Refining a Nanobody Against the Kinase RsbW

The starting design was a 116-residue nanobody set against a helical surface of its target, the serine-protein kinase RsbW from Tissierellia.

Target sequence: MNDKIELKLPSKPEYISLIRLTASSIANNIDLNVDEIEDIKVCISEACINVLNFADTEEINVLFNLKEDGIYIEIKDVLEDIPEDVEHSKQGIMGLLIINSLMDSVEFKDSHIIMIKYI

Starting binder sequence: QVQLVESGGGLVRTGGSLRLSCAASGSSDIILLVKWYRQAPGLQREWIATIDYLGLPHYASSVEGRFTGSRENEETVYLYLNNLEPEDTAVYYCEVITASSLKVYWGQGTQVTVSS

Structure prediction before any mutation:
């Protein structure tokens, strides 16, 4: 399996729920339990909030890649190194901690966060 | 050692309300994320709500509109259970991630019993 689903949405808070719903629908098609699916949705929320708060962009870009070993979620323009002296800094740092705690693997490449949940 | 304590359960009639709380015991620690689950005897555990660091809640469809999650402070989260029905009878558990440990912790649960 190597199915890819891409969303491009306006960078506005009301669209985070659509991304979460899409993630839930996609994840129900693979062998993940309810707790794992909720973890994915939380991490998507935290990553998207990062984009809303720190990225200079008009869009939220999300790629879901369904692979044999799990779900790979890429979100463009997530800031890894959040300056301590900017608005929402504490919130952003806590969000990244949540993502690292809940996902099986987290890495940053080319201003994309890549979050993986293995099956 | 961090110990999670769920409280606020009890016996209530159909249509009644309860407030559950989830707090870390043993040290002052910031709760980053709370997930609420419930389990009735003989059934699988059901996810019901998630409340993040900001107090932003998400709910399972089975409880949406009736249950409300909120954050009291950095160490305590509440779940308000409204318009309770007998089908809501279960042990309610919280699962948390704390800032200092970044580990997932489970409490021992609080019993909610809804009589008809």
């Amino acid at each position: 399996m190597n199915d890819k689903i891409e969303l491009k949405l306006p960078s506005k808070p009301e669209y985070i729920s659509l991304i979460r719903l899409t993630a839930s629908s996609i994840a129900n098609n693979i062998d993940l339990n309810v707790d794992e699916i909720e973890d994915i949705k939380v991490c998507i929320s935290e990553a998207c909030i990062n984009v809303l708060n720190f990225a200079d962009t008009e869009e939220i870009n999300v790629l879901f890649n369904l692979k044999e070993d799990g779900i790979y979620i890429e979100i463009k323009d997530v800031l890894e190194d959040i300056p301590e002296d900017v608005e929402h800094s504490k919130q952003g740092i806590m969000g990244l901690l949540i993502i690292n705690s809940l996902m099986d693997s987290v890495e940053f490449k080319d201003s994309h966060i890549i979050m993986i949940k293995y099956i | 050692q961090v110990q999670l304590v769920e409280s606020g359960g009890g016996l209530v009639r159909t249509g009644g309300s309860l407030r559950l709380s989830c707090a870390a015991s043993g040290s002052s620690d910031i709760i980053l994320l709370v997930k609420w689950y419930r389990q009735a005897p003989g059934l699988q555990r059901e996810w019901i709500a998630t409340i993040d660091y900001l107090g932003l809640p998400h709910y399972a469809s089975s409880v949406e509109g009736r249950f409300t999650g909120s954050r009291e402070n950095e160490e305590t989260v509440y779940l308000y259970l409204n318009n309770l029905e007998p089908e809501d009878t279960a042990v309610y558990y919280c699962e948390v991630i704390t800032a200092s440990s970044l580990k997932v912790y489970w409490g021992q649960g609080t019993q909610v019993t809804v009589s008809s």

Residues are numbered sequentially along each chain, without an antibody numbering scheme. In the binder's first loop, CDR1, L32 lay against target M94 and I98, L33 lay against target V42 and L102, and K35 formed a salt bridge with target D39. In CDR2, T50 hydrogen-bonded to target E38, D52 sat near target E46, Y53 met target M94 and hydrogen-bonded to K90, and L54 rested on target Q91. In CDR3, I97 touched target S101 and L102, while the binder's own L102 met target L97 and S101. The framework took part too, with Y37 hydrogen-bonded to target D35, W47 against target V34 and E38, and E74 paired with target K90.

Every structure and outcome here came from computer prediction, and none was measured in the laboratory.

Round 1. The substitution L54E put an acid in place of the CDR2 leucine that rested on target Q91. The modeled complex suggested much looser binding than for the starting design, which was retained. No reliable pose emerged to show new contacts. One possible reason is that, in this version of the loop, the glutamate added negative charge where binder D52 and target E46 already lay close together.

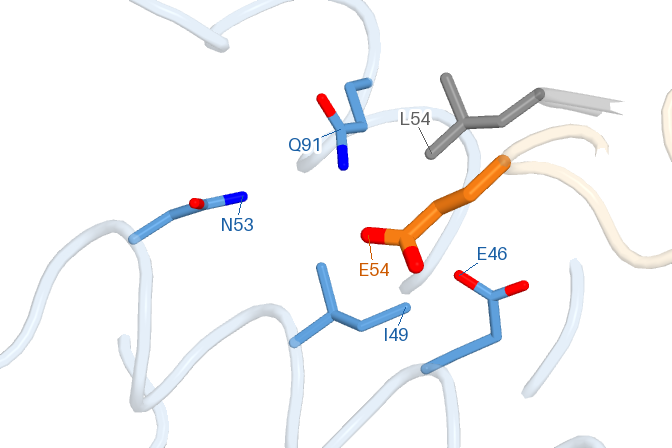
L54E laid onto the earlier pose near target E46, I49, N53 and Q91, with the old side chain gray, the new one orange and target residues blue. The close-ups each come from a single predicted structure, whose polar contacts are dashed; a bond that most other predictions lack is treated as absent in the text.

Round 2. L32S placed a small polar side chain in CDR1, where leucine had touched target M94 and I98. With this substitution, the binder's predicted hold loosened sharply, and its placement became uncertain. Serine was probably too short and too polar to cover those two hydrophobic side chains.

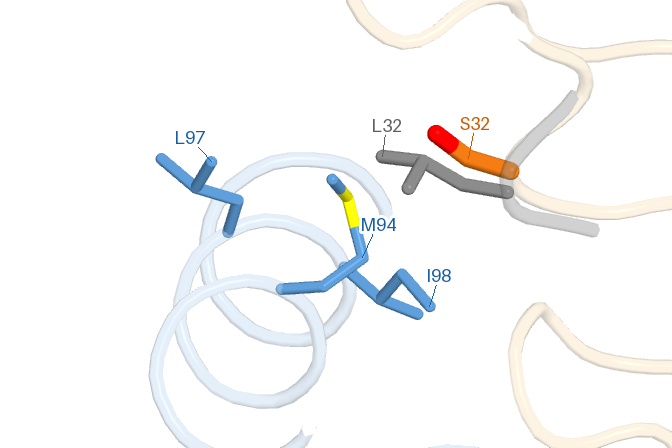
L32S beside target M94, L97 and I98.

Round 3. I97W enlarged the CDR3 residue that lay against target S101 and L102. If tested, the variant would be expected to come out behind the starting design. It could not be positioned with confidence, so poor accommodation of the bulky indole ring remained only a plausible explanation.

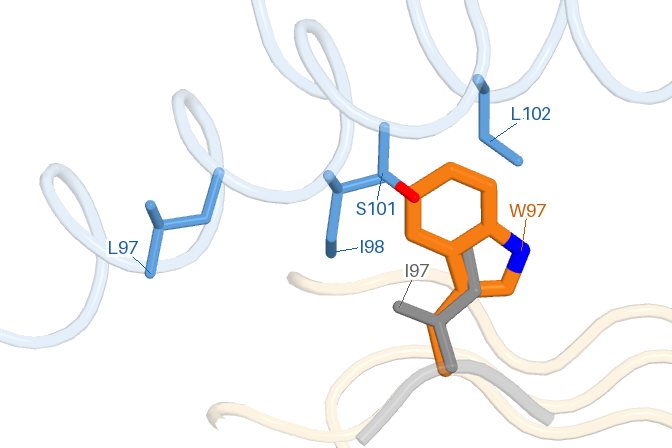
I97W laid onto the earlier pose beside target L97, I98, S101 and L102.

Round 4. L33F and H58D were made together. Binder L33 had contacted target V42 and L102, while H58, in CDR2, had only grazed target R20. For this pair, predicted binding got much worse, and no dependable arrangement was found. Phenylalanine may have crowded the leucine's site, or aspartate may have been repelled by nearby target E38, but the two effects could not be separated.

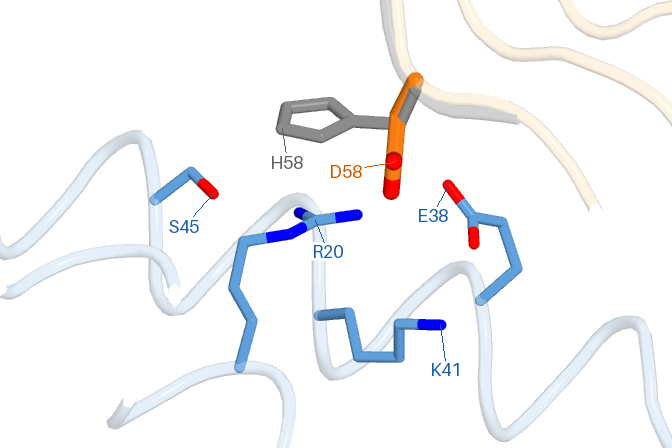
H58D laid onto the earlier pose near target R20, E38, K41 and S45.

Round 5. D52T replaced the CDR2 aspartate near target E46 with a neutral threonine. As modeled, it appeared to enhance binding, and the variant became the best design so far. T52 made only light contact with target V42, E46 and I98. Elsewhere, binder L54 gained contact with target I49 and binder H58 with target V42, while binder I97 lost target L102. Since threonine itself touched so little, the benefit probably came from relieving repulsion between two acids.

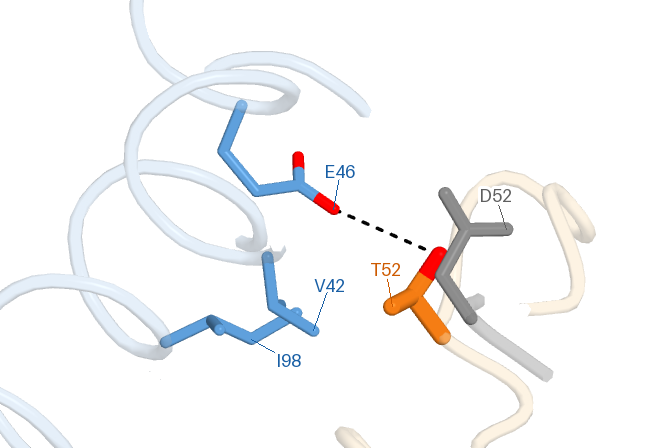
D52T beside target V42, E46 and I98.

Round 6. With D52T carried forward, K35H exchanged the CDR1 lysine that paired with target D39. The prediction pointed to far weaker binding than for the best design so far, and offered no trustworthy pose. Histidine is shorter than lysine and mostly uncharged at neutral pH, so it probably could not maintain the salt bridge.

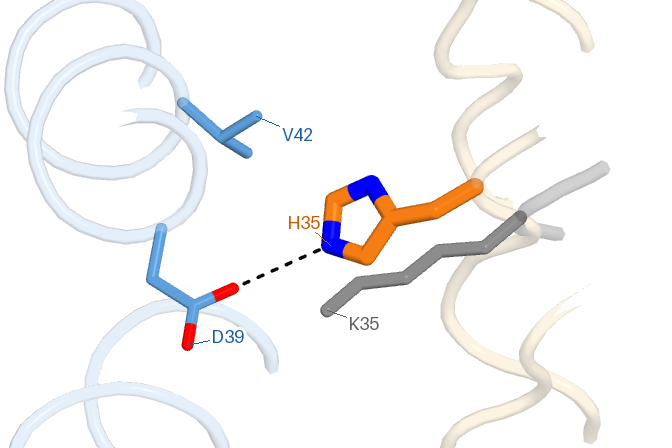
K35H beside target D39 and V42.

Round 7. L33Q introduced an amide at the CDR1 position that lay against target L102. The binder's computed grip slackened greatly, and its orientation was left unresolved. Glutamine is not far from leucine in size, which suggested that the difficulty lay in burying a polar group against a hydrophobic surface.

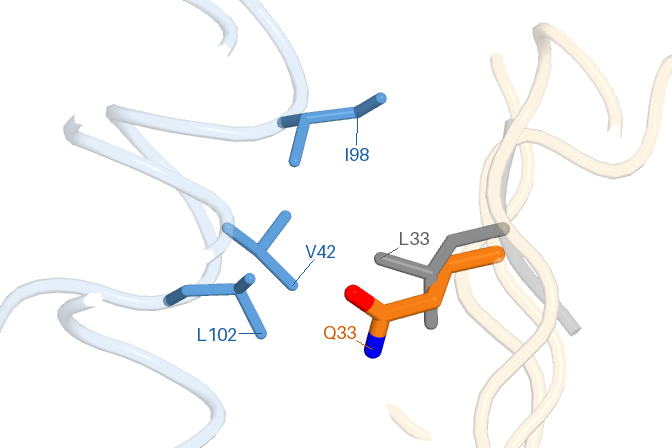
L33Q beside target V42, I98 and L102.

Round 8. T52R and Y53D altered adjacent CDR2 residues. The threonine had brushed target V42, E46 and I98, and the tyrosine had lain against target Q91 and M94. In a binding test, this variant would be expected to fall far behind the best design so far. Its contacts could not be assigned reliably. Although arginine could in principle pair with target E46, it may have been too large for the site, and aspartate would have lacked the tyrosine's broad ring surface. Either could have been responsible.

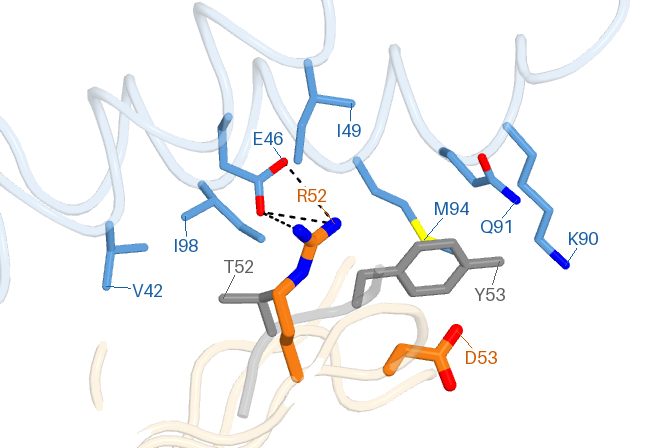
T52R and Y53D among target V42, E46, I49, K90, Q91, M94 and I98.

Round 9. I30P changed a CDR1 residue that only skimmed target K90 and M94. Here, predicted binding got worse. P30 kept a faint contact with target M94, while binder Y53 gained a hydrogen bond to target K90 and lost its contact with Q91. Proline restricts the backbone, and may have shifted the loop enough to disturb its neighbors.

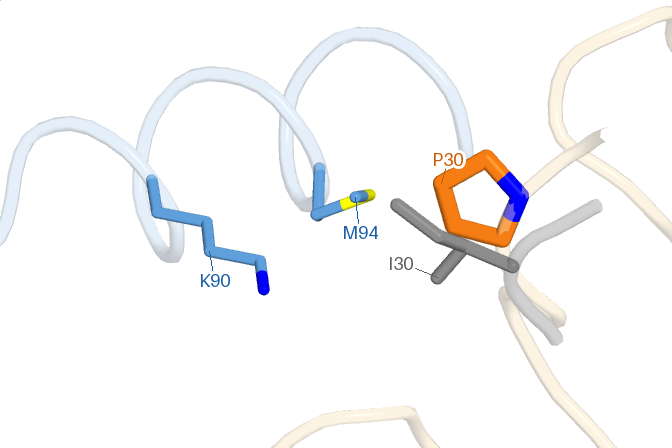
I30P near target K90 and M94.

Round 10. H58Y exchanged the CDR2 histidine that by now lay against target R20 and V42. In the model, it appeared to strengthen binding greatly, and it joined D52T in the best design so far. Y58 kept both contacts and added a hydrogen bond to target S45. The larger, more hydrophobic ring may have fitted this surface better, although this round alone could not distinguish the ring's contribution from the hydroxyl's.

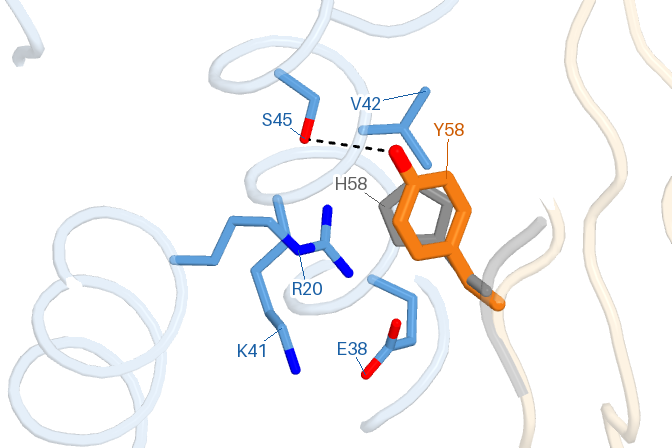
H58Y beside target R20, E38, K41, V42 and S45.

Round 11. I30F placed an aromatic ring where the CDR1 isoleucine lightly touched target K90 and M94. The modeled complex indicated much looser binding than for the best design so far. F30 settled against target M94, but binder L54 lost contact with target I49. The ring may have made its own contact at the expense of the overall fit, though these small changes did not explain so large a loss.

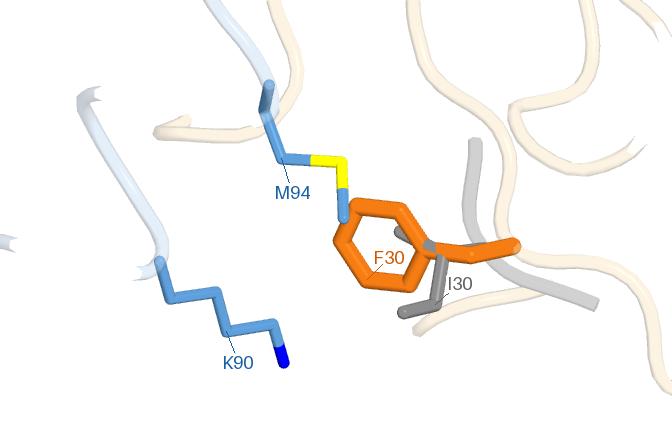
I30F near target K90 and M94.

Round 12. L32I substituted an isomer for the CDR1 leucine covering target M94, L97 and I98. The predicted hold was essentially unchanged, and leucine was kept. I32 touched the same residues, suggesting that hydrophobic character and size mattered more here than the position of the branch.

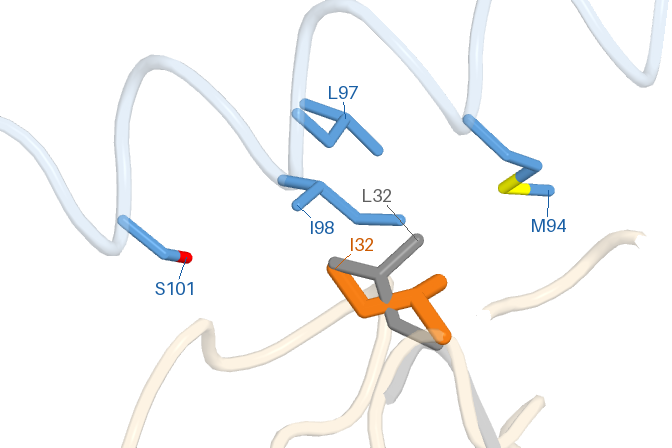
L32I beside target M94, L97, I98 and S101.

Round 13. L33A and Y58G shortened two residues. Binder L33 had touched target L102, and Y58 had contacted target R20 and V42 while hydrogen-bonding to S45. The variant was predicted to finish far behind the best design so far if tested. A33 made no lasting contact, and G58 only grazed target E38. Binder Y53 and L54 lost target Q91 and I49, respectively. Binder K35 gained a salt bridge to target D35, and W47 gained contacts with target V34 and D35, but these apparently could not make up for the missing side chains.

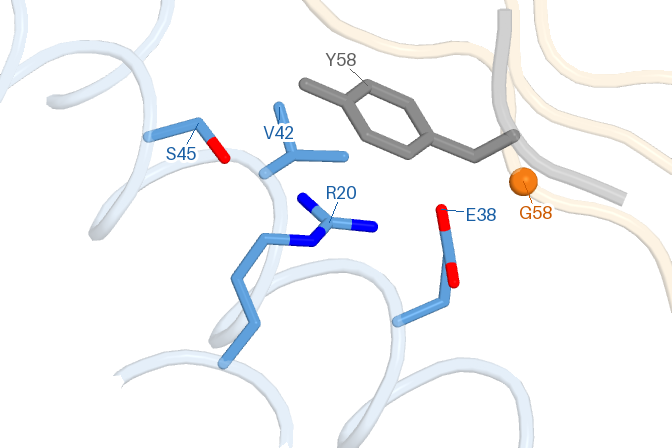
Y58G near target R20, E38, V42 and S45.

Round 14. V34A and L54E were combined. Binder V34, in CDR1, had no consistent target contact, whereas L54 lay against target I49 and Q91. With this pair, computed binding got better, and both were carried forward. A34 remained off the target and E54 kept only Q91, so the contacts did not account for the gain. L54E had fared very differently in round 1. The removal of binder D52 may have made an acid acceptable here, but V34A and H58Y were also present, and the cause was not isolated.

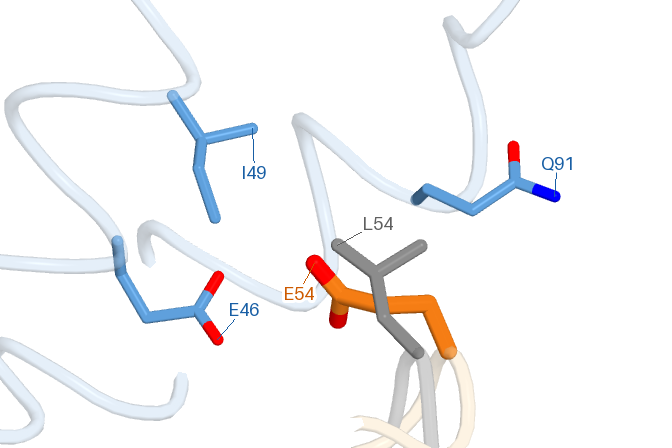
L54E beside target E46, I49 and Q91.

Round 15. S28D in CDR1 and T98I in CDR3 changed two binder residues that lacked persistent contact with the target. When modeled, the pair appeared to enhance binding, and both entered the best design so far. Neither new residue made a stable contact either. An indirect effect on loop shape or overall charge was possible, but the contacts offered no explanation, and neither substitution could be credited alone.

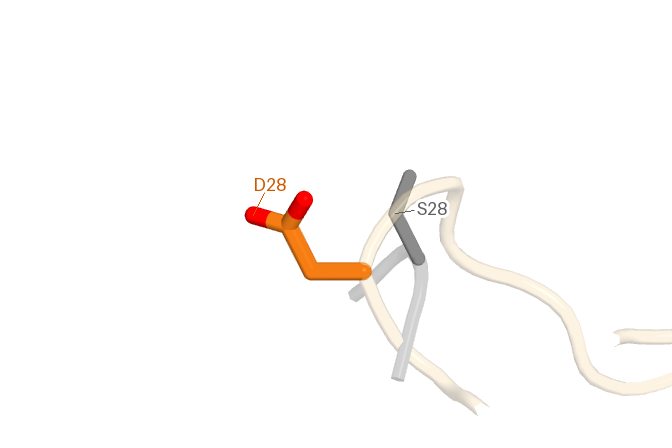
S28D, with no target residue close enough to be drawn.

Round 16. L32E introduced a charge at the CDR1 position that covered target M94, L97 and I98. The calculation suggested that binding loosened greatly, with no well-defined pose remaining. Burying a carboxylate against nonpolar side chains is costly. Together with the serine and isoleucine variants, this result implied that the position needed a substantial hydrophobic residue.

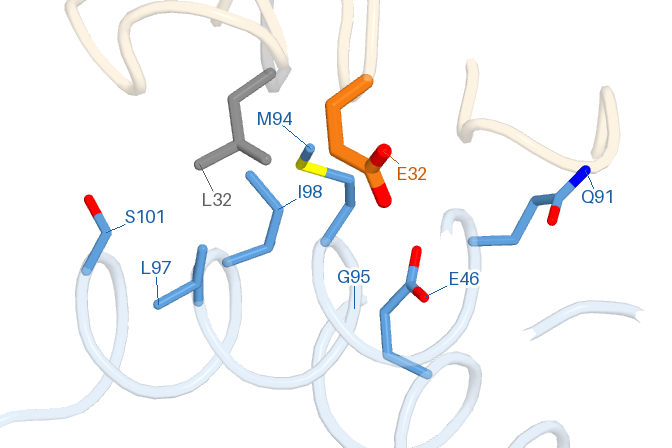
L32E with target residues including M94, L97, I98 and S101.

Round 17. Y53H and Y58E replaced two CDR2 tyrosines. Y53 had lain against target K90, Q91 and M94, while Y58 had touched target R20 and hydrogen-bonded to S45. With both substitutions, the predicted hold weakened sharply. H53 hydrogen-bonded to target E46 and touched Q91, M94 and I98, and E58 formed a salt bridge with target R20. Binder A99 lost its contact with target M94. The new polar pairings probably failed to repay the loss of two large aromatic rings, although each substitution's share was unknown.

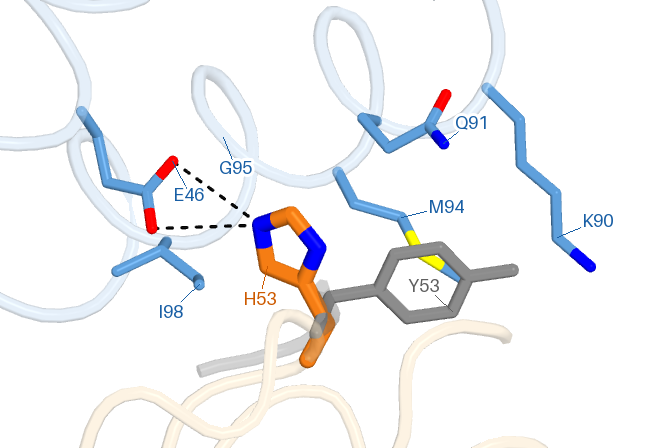
Y53H among target E46, K90, Q91, M94, G95 and I98.

Round 18. Y58F removed only the hydroxyl from the tyrosine that rested on target R20 and hydrogen-bonded to S45. If tested, it would be expected to come out about level with the best design so far, and tyrosine was retained. F58 contacted target R20 and V42 without the hydrogen bond. The gain in round 10 therefore probably owed more to the six-membered ring than to the hydroxyl.

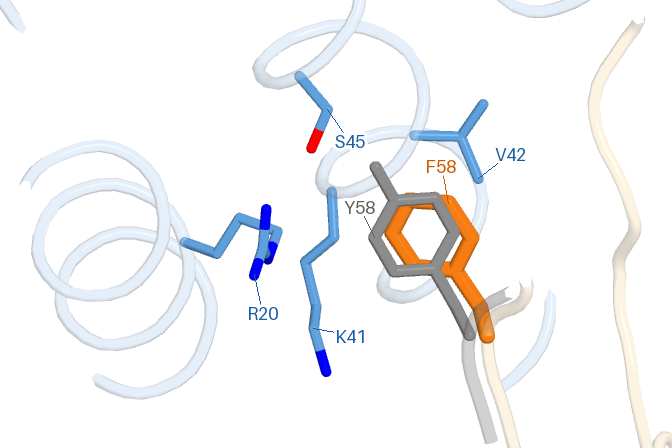
Y58F beside target R20, K41, V42 and S45.

Round 19. L32I was paired with E54K. Binder L32 had covered target M94, L97 and I98, and E54 had rested on target Q91. For this combination, predicted binding got much worse. Both new residues kept those contacts, and binder I97 gained one with target S101, so the contacts did not explain the loss. Because L32I alone had been neutral in an earlier design, the charge reversal was the likelier cause, perhaps through repulsion from target K90.

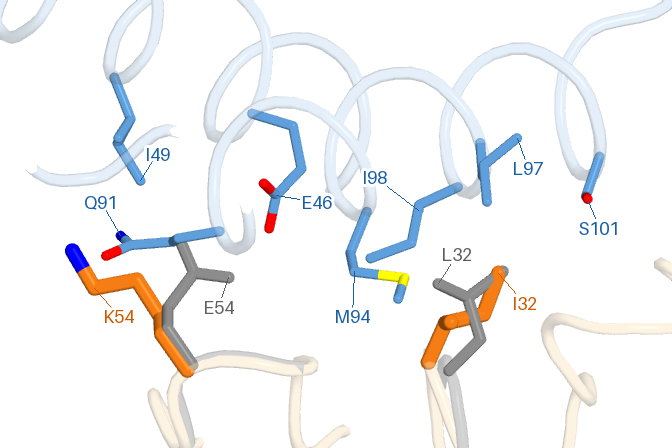
L32I and E54K among target E46, I49, Q91, M94, L97, I98 and S101.

The best design overall was the one reached in round 15, carrying S28D, V34A, D52T, L54E, H58Y and T98I. Its interface was modeled with confidence, and it was predicted to bind far better than the starting design.

Final binder sequence: QVQLVESGGGLVRTGGSLRLSCAASGSDDIILLAKWYRQAPGLQREWIATITYEGLPYYASSVEGRFTGSRENEETVYLYLNNLEPEDTAVYYCEVIIASSLKVYWGQGTQVTVSS

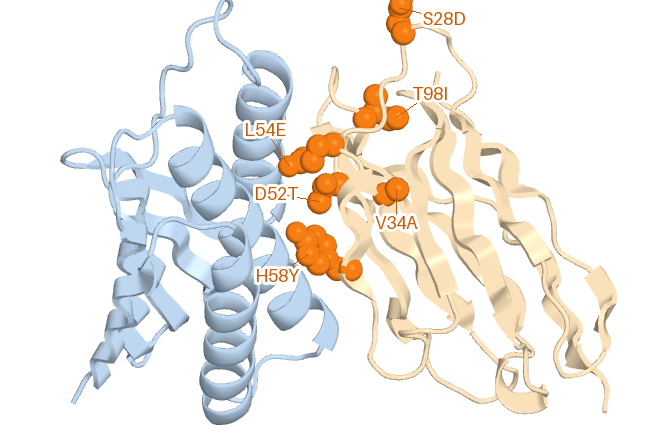
The final complex, with the target pale blue, the binder pale orange and the side chains that differ from the start shown as orange spheres.

The predictions favored a binder that covered the target's hydrophobic patch of M94, L97, I98 and L102 with aliphatic side chains: leucine or isoleucine at binder position 32 and leucine at 33, supported by A99 and L102 from CDR3. In CDR2, they favored a small neutral residue at 52 near target E46, and tyrosine or phenylalanine at 58 against target R20. Binder Y53 remained against target K90, Q91 and M94, although it was never varied alone. Around these contacts, binder K35 paired with target D39, while framework Y37, W47 and E74, none of them varied, met target D35, E38 and K90, respectively.

The predictions disfavored polar residues at binder positions 32 and 33, aspartate at 52, histidine at 35, proline or phenylalanine at 30, tryptophan at 97 and probably lysine at 54. Glutamate at 54 was favored only alongside other substitutions. Overall, designs fared best when they preserved hydrophobic and aromatic coverage and avoided close like charges, and a new hydrogen bond or salt bridge was no assurance of stronger predicted binding.